Fitting a nanobody to a PqqD family protein

An exposed patch of β-strands poses a mixed chemical problem: a binder must cover nonpolar side chains while accommodating the backbone groups and charges around them. Here the target is a PqqD family protein from Paenibacillus, possibly a single domain of it, and the binder is a nanobody. All structures and binding changes described are computational predictions rather than observations.

Target sequence: MLSNVVYSKNISWTLLSDSMFVFDEITNKMYLFKGLSRDFWLLIQNNSNISDVIKKLAETNNVEYTFMENKVVQITNKLVKKNLLIWS

Starting nanobody: QVQLQESGGGLVQPGGSLRLSCAASGRISSNDYMSWFRQAPGKEREFVATAYGPDGSTFYADSVQGRFTVSRDNAKNTVYLQMNSLKPEDTAVYYCAIARPRYDDEADVYWGQGTQVTVSS

Predicted structure:
């Protein structure tokens, strides 16, 4: 069952040309998001509902909802495990 | 393994200027991001500026846009930060960082030891 996510409190980011730095201010680890991870991250800023974000990404990428859902769930779980996102 | 050494910090009056340098040793790729971060007392480390080699792109935190200029000399494996119109809130330890892209969404990050910048009357 999909739910909502929000950014972890001590995470900052900076847009680059076709990518972005995501910085964990507690661990001093840095991530370089591109493509789907970048688009997903930016969409969460204005919509914490994962199902809505999946719908938008599927539409934008001209793919079926179920295909995009699979990819987004994998990304979400990875980012929560890294403490970059929090289930809310 | 990349080792980084910052230099050029010091004490300066508000409105003054400083130029920081960061020399990198070891293998540096033109695809690496050569970056500056800073950490004020009691605060978390924050992004300041970065220079990307292939297209010459530079990116800045909003708080320093228009006052700071990052540049890199790939032949010397060195990144510079020209800081103009300095304010007391720029007081911090400034860290050089190399962020090396990976194929996944992580970057390998190498940090310098930092150089102190103090902006005070």
């Amino acid at each position: 069952m999909l739910s909502n996510v929000v950014y972890s409190k001590n995470i900052s980011w900076t847009l680059l040309s076709d990518s972005m730095f995501v910085f964990d201010e507690i661990t001093n680890k840095m991530y370089l998001f591109k493509g789907l991870s970048r688009d997903f991250w930016l969409l969460i800023q204005n919509n914490s509902n994962i199902s809505d974000v999946i719908k938008k990404l599927a539409e934008t990428n001209n793919v079926e909802y179920t295909f995009m859902e699979n990819k987004v769930v994998q990304i979400t779980n990875k980012l929560v495990k890294k403490n970059l996102l929090i289930w809310s | 393994q990349v080792q980084l050494q910052e230099s050029g910090g010091g004490l300066v009056q508000p409105g003054g200027s400083l130029r920081l340098s960061c020399a990198a040793s070891g293998r540096i790729s033109s695809n690496d991001y050569m970056s500056w971060f800073r950490q004020a007392p009691g605060k978390e480390r924050e992004f300041v500026a970065t220079a990307y080699g292939p297209d010459g792109s530079t990116f800045y935190a909003d708080s320093v846009q228009g006052r700071f200029t990052v540049s890199r000399d790939n032949a010397k494996n060195t990144v510079y930060l020209q800081m103009n119109s300095l304010k007391p809130e720029d007081t911090a330890v400034y860290y050089c960082a190399i962020a090396r892209p990976r194929y996944d969404d992580e970057a390998d990050v190498y940090w310098g030891q930092g150089t102190q910048v103090t902006v005070s009357s």

Residues are numbered sequentially along each chain, not by an antibody scheme. Every edit is in the binder, and each variant is built on and compared with the baseline, the best design so far.

The first variant combines Y33L in CDR1 with A107L in CDR3. Y33 rests against target L16 and F21, while A107 makes a backbone hydrogen bond with target M30. The variant is predicted to bind more avidly than the starting design, and it becomes the baseline. L33 touches target F21 and L32. L107 keeps the hydrogen bond and reaches target F21, M30, Y31 and L32, probably covering nonpolar surface that alanine cannot.

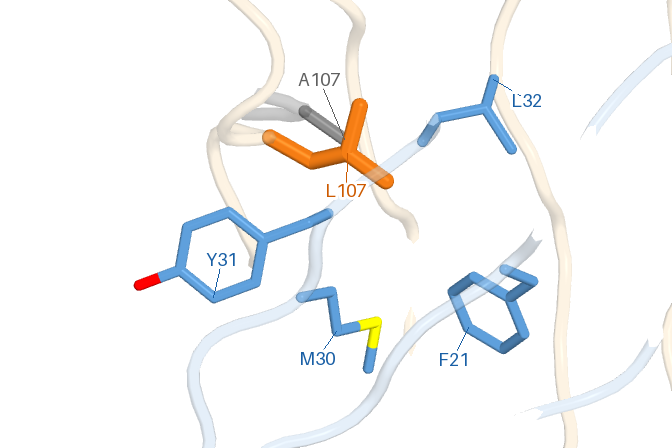
A107L beside target F21, M30, Y31 and L32, with the old side chain gray, the new one orange and the target's residues blue. Throughout, dashed lines are the polar contacts of just the one model drawn; the text goes by what most predictions agree on, which may be fewer bonds.

Next come L33V and D105L. L33 touches target F21 and L32; D105, in CDR3, pairs its backbone with target L32, lies against F33 and forms a salt bridge with K78. Judged against the baseline, these edits confer diminished predicted binding. V33 no longer reaches target L32, and L105 touches K78 but cannot complement its charge. Either loss could be responsible.

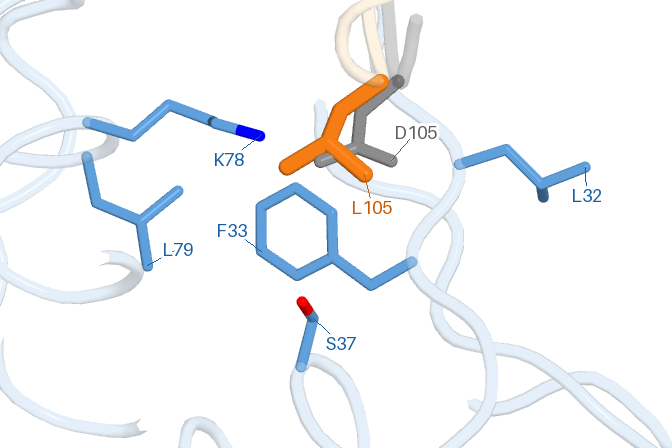
D105L with target L32, F33, S37, K78 and L79.

D105E lengthens the same acidic side chain, and D108K reverses the charge of a CDR3 residue with no steady target contact. Carrying both, the binder forms a stronger predicted interaction, and this variant becomes the baseline. E105 keeps the aspartate's contacts and adds a hydrogen bond to target S37, plausibly through its longer reach. K108 makes no steady contact, though it may still contribute.

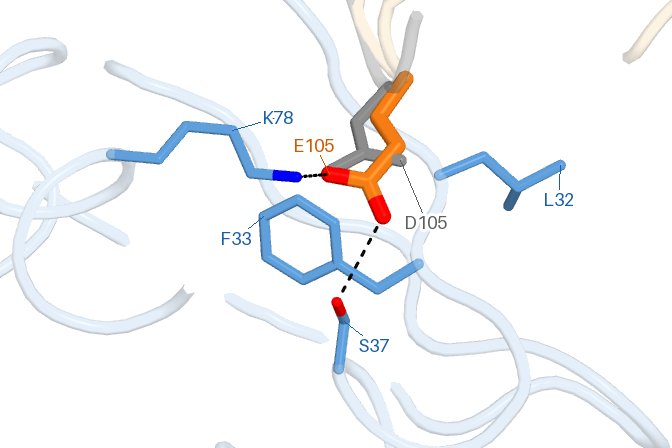
D105E with target L32, F33, S37 and K78.

In CDR1, I28V shortens a residue with no lasting target contact, and L33Y replaces the leucine on target F21. The variant is expected to bind about as well as the baseline, which is retained. Y33 spans target L16, F21 and L32, but binder Y52 loses its hydrogen bond to target D18, so gains and losses may cancel.

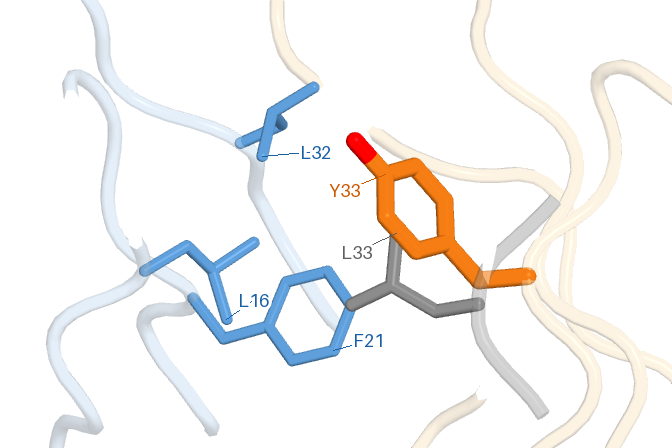
L33Y with target L16, F21 and L32.

L33Y is then paired with D104G, which removes a CDR3 side chain that grazes target K82. These edits confer no appreciable change in predicted binding. Y33 makes the same contacts as in the previous variant, and G104 makes none that persist. Since tyrosine again serves about as well as leucine, the first variant's gain probably owes more to A107L.

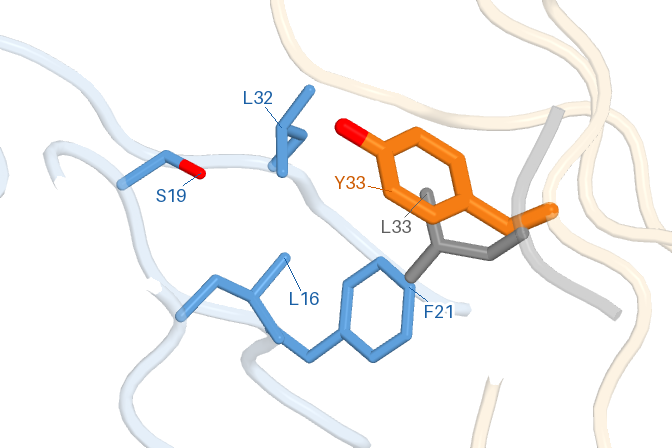
L33Y with target L16, S19, F21 and L32.

E105D and L107A shorten the residue that reaches target S37 and K78 and the one that spans F21, M30, Y31 and L32. The modelled interaction is weaker than the baseline's. A107 touches only target M30, while D105 gives up the glutamate's contacts for a salt bridge with K82. The smaller pair appears to seat CDR3 less well.

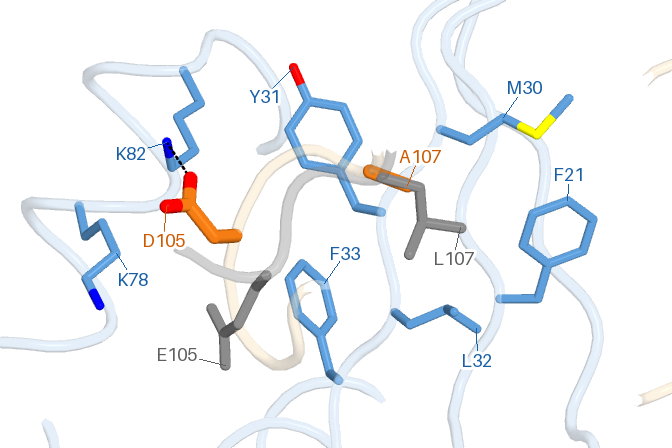
E105D and L107A with target F21, M30, Y31, L32, F33, K78 and K82.

Y52L alters a CDR2 tyrosine that lies against target L16 and hydrogen-bonds to D18; with it comes D104G, beside target K82. The variant is predicted to bind about as well as the baseline. L52 only brushes target L16 and S17, suggesting that the hydrogen bond to this loop is dispensable.

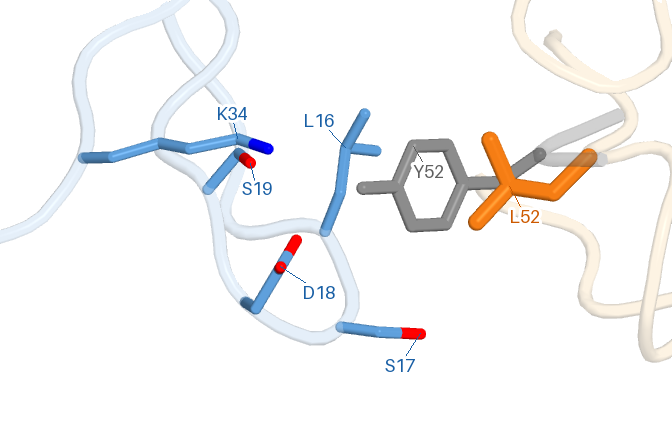
Y52L with target L16, S17, D18, S19 and K34.

The same Y52L edit is combined with E106K, at a CDR3 glutamate that rests on target Y31. Judged against the baseline, the pair confers greatly diminished predicted binding. No reliable bound arrangement emerges. Because Y52L was tolerated before, suspicion falls on K106, which target lysines K29 and K82 may repel.

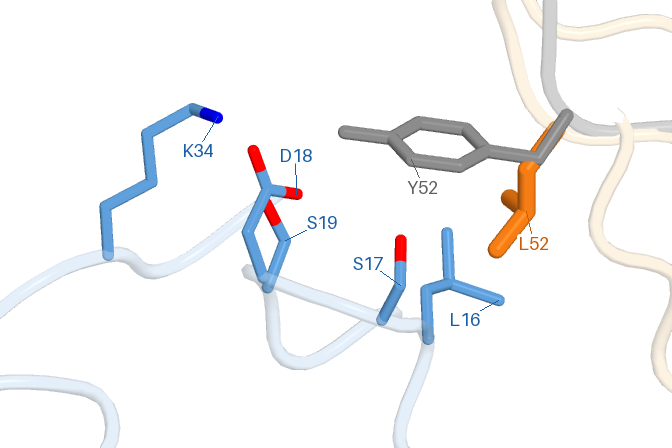
Y52L, overlaid on the baseline's pose, with target L16, S17, D18, S19 and K34.

F59M replaces a CDR2 ring lying across target T14, L15 and L16, and E106Q neutralizes the glutamate on target Y31. The predicted interaction is much weaker than the baseline's. The binder shifts, bringing M59 to target M30 and L32 and leaving Q106 without a steady partner. Losing either the ring or the charge could explain this.

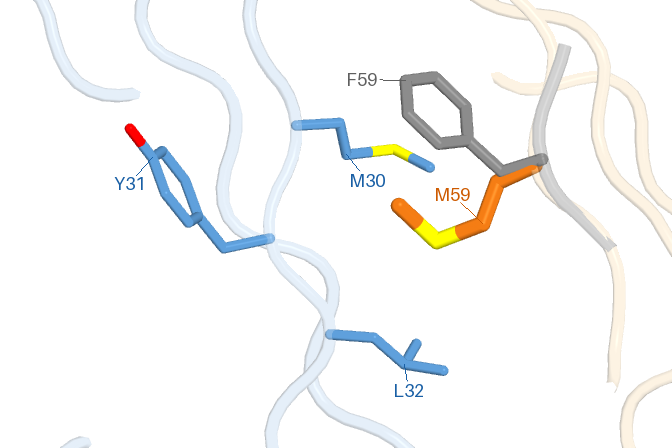
F59M with target M30, Y31 and L32, the baseline overlaid on the variant's pose.

Y52R puts a positive charge where tyrosine meets target D18, and L107Y enlarges the residue against target F21, M30, Y31 and L32. The variant is expected to bind far less avidly than the baseline. Tyrosine may be too bulky at 107, but without a dependable model of the complex neither edit can be singled out.

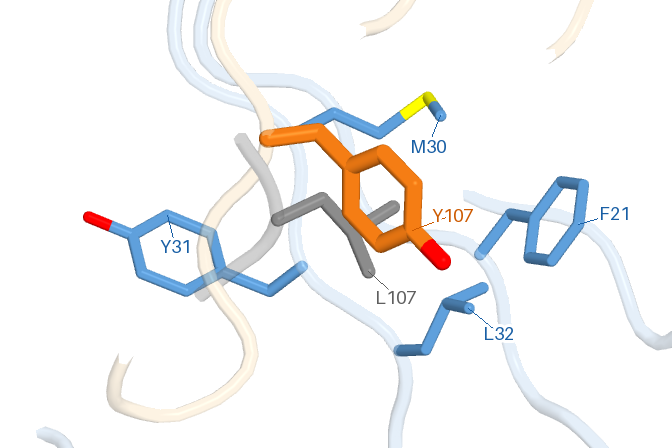
L107Y with target F21, M30, Y31 and L32.

Y52D and A97E introduce acids at the tyrosine beside target D18 and at an alanine, at the base of CDR3, that grazes target M30. They confer sharply diminished predicted binding. D52 has no steady contact, E97 presses on target M30, and binder E105 loses its backbone bond to target L32. Repulsion from D18 and a charge against methionine are both plausible costs.

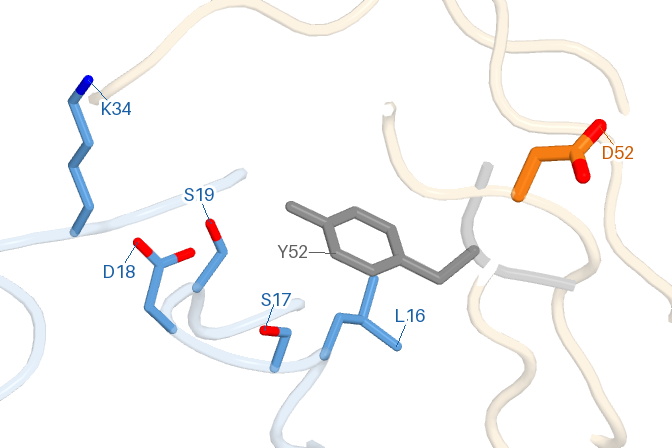
Y52D with target L16, S17, D18, S19 and K34.

L33Y, at the contact with target F21, is now combined with E106R, at the contact with target Y31. Carrying these edits, the binder forms a far weaker predicted interaction. Y33 touches target L16 and L32, while R106 stays on Y31 but lies close to K29. As L33Y was tolerated earlier, repulsion between these positive charges is the likelier cause.

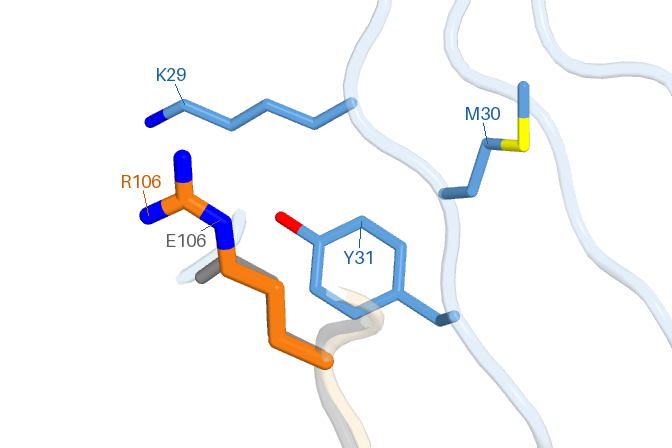
E106R with target K29, M30 and Y31.

L33M and Y52V change the leucine on target F21 and the tyrosine on target L16 and D18. The variant is predicted to bind about as well as the baseline. M33 still meets target F21, whereas V52 scarcely reaches L16, further evidence that position 52 need not hold this loop.

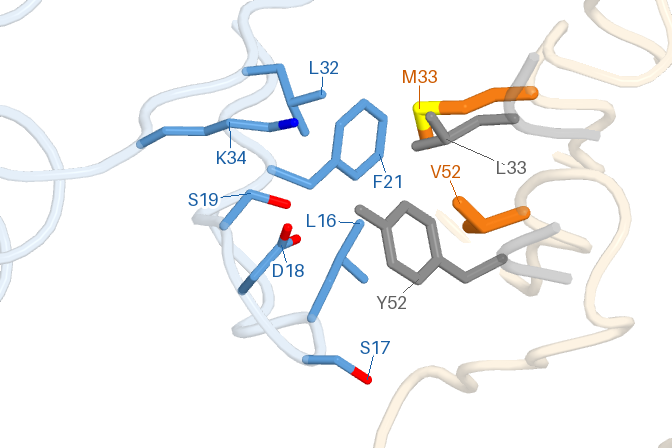
Y52V and L33M with target L16, S17, D18, S19, F21, L32 and K34.

In CDR2, T50V alters a residue that grazes target L16, and D55A removes a hydrogen-bond partner of target S17. Judged against the baseline, they confer little change in predicted binding. V50 remains a marginal contact and A55 has no steady one. The lost bond may be worth little because water can replace it.

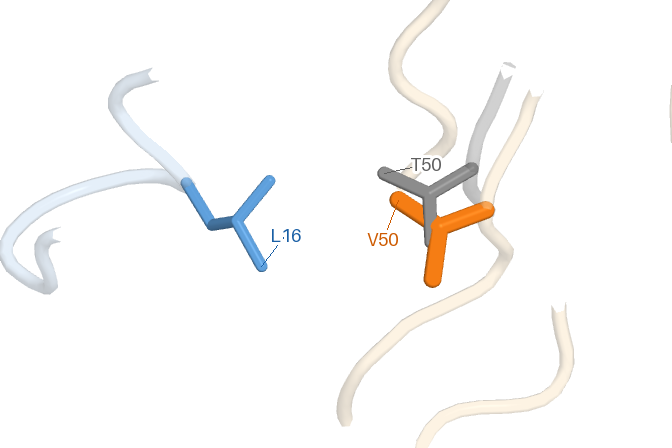
T50V with target L16.

D55G removes the same partner of target S17, while E106F substitutes an aromatic ring for the glutamate on target Y31. The predicted interaction is much weaker than the baseline's, and no credible complex is obtained. The tolerance of D55A points toward E106F, although glycine could also loosen CDR2.

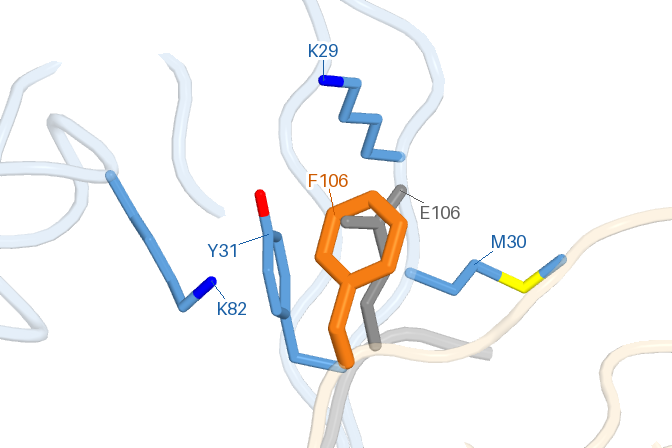
E106F with target K29, M30, Y31 and K82.

Y52F deletes the hydroxyl from the tyrosine bonded to target D18, and L107E charges the position against target F21, M30, Y31 and L32. The variant is expected to bind far less avidly than the baseline. In a shifted pose, F52 meets target L16 and S17, and E107 hydrogen-bonds to the backbone of L32 but loses F21. Placing a carboxylate on this nonpolar surface probably costs more than the new bond returns.

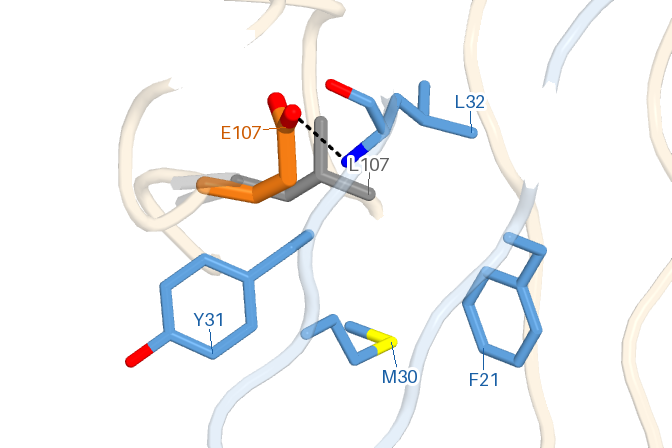
L107E with target F21, M30, Y31 and L32.

F59Y adds a hydroxyl to the ring on target T14, L15 and L16, and V109W enlarges a CDR3 residue touching target M30. Together they confer essentially unchanged predicted binding. The binder repositions, with Y59 on target T14 and F21 and W109 still on M30, apparently trading one set of nonpolar contacts for a comparable one.

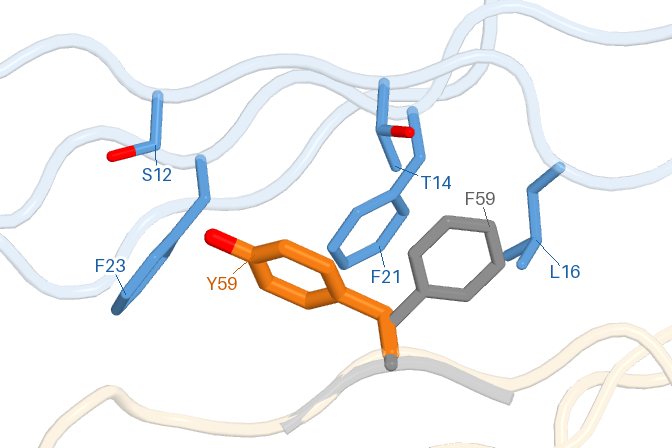
F59Y with target S12, T14, L16, F21 and F23, the baseline overlaid on the variant's pose.

E105D shortens the acid that reaches target S37 and K78, and L107P replaces the leucine whose backbone pairs with target M30. The modelled interaction is far weaker than the baseline's. The pose moves, D105 only skims target Y31 and K82, and P107 touches M30 and Y31 without the hydrogen bond. Proline lacks a backbone NH, which may explain why the drop exceeds that with alanine.

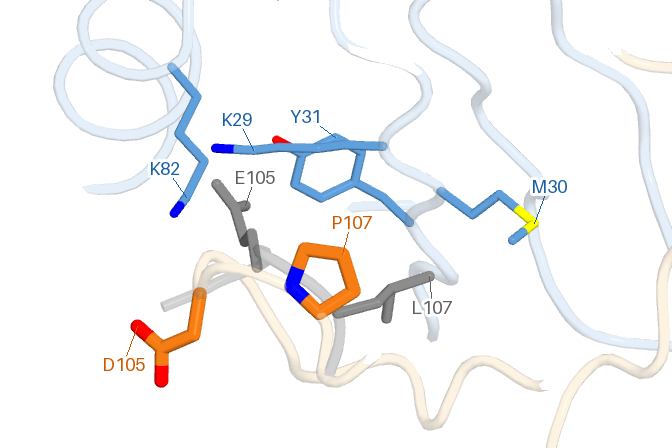
E105D and L107P with target K29, M30, Y31 and K82, the baseline overlaid on the variant's pose.

E105D is also combined with L107I, an isomer of the leucine spanning target F21, M30, Y31 and L32. The variant is predicted to bind less avidly than the baseline. I107 keeps the backbone bond but misses target F21, and D105 again turns to K82. Branching close to the backbone may fit less well, though the shorter acid could also account for the loss.

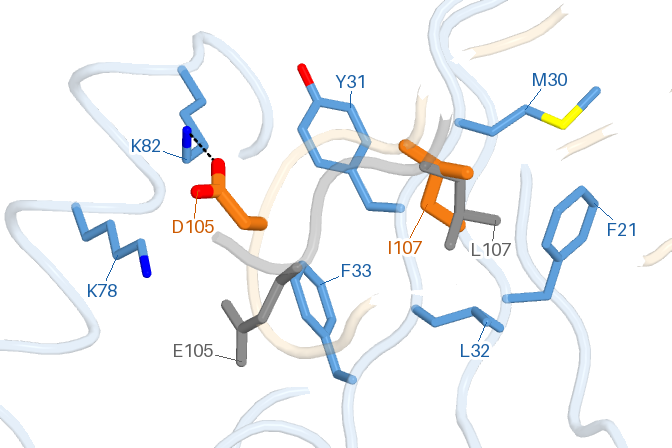
L107I and E105D with target F21, M30, Y31, L32, F33, K78 and K82.

The best design overall is therefore the third variant, carrying Y33L, D105E, A107L and D108K. It is predicted to bind far better than the starting nanobody, with a confidently modelled interface.

Final nanobody: QVQLQESGGGLVQPGGSLRLSCAASGRISSNDLMSWFRQAPGKEREFVATAYGPDGSTFYADSVQGRFTVSRDNAKNTVYLQMNSLKPEDTAVYYCAIARPRYDEELKVYWGQGTQVTVSS

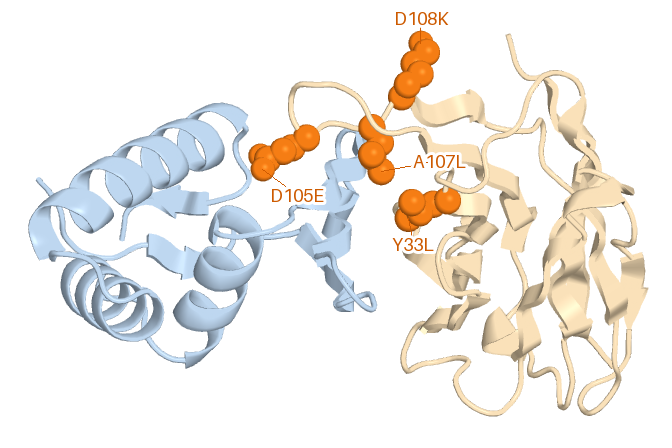
The whole final complex, with the target pale blue, the binder pale orange and the side chains that differ from the start as orange spheres.

For this target, the predictions favor an interface centered on CDR3, whose backbone pairs with target M30 and L32. They favor leucine at binder position 107 to cover target F21 and its nonpolar neighbors, glutamate at 105 to reach target S37 and K78, and glutamate at 106, on target Y31 near K29 and K82. Binder framework residues F37, F47 and W111 complete the cover over target F21, F23 and M30.

Elsewhere the predictions allow more freedom: leucine, methionine or tyrosine at binder position 33, phenylalanine or tyrosine at 59, and the loss of polar contacts from 52 or 55. They disfavor variants that lose the acid at 106, shorten or neutralize the one at 105, put proline, tyrosine or glutamate at 107, or carry charges at 52 or 97. Because the edits come in pairs, these preferences are inferences, firmest where several variants agree.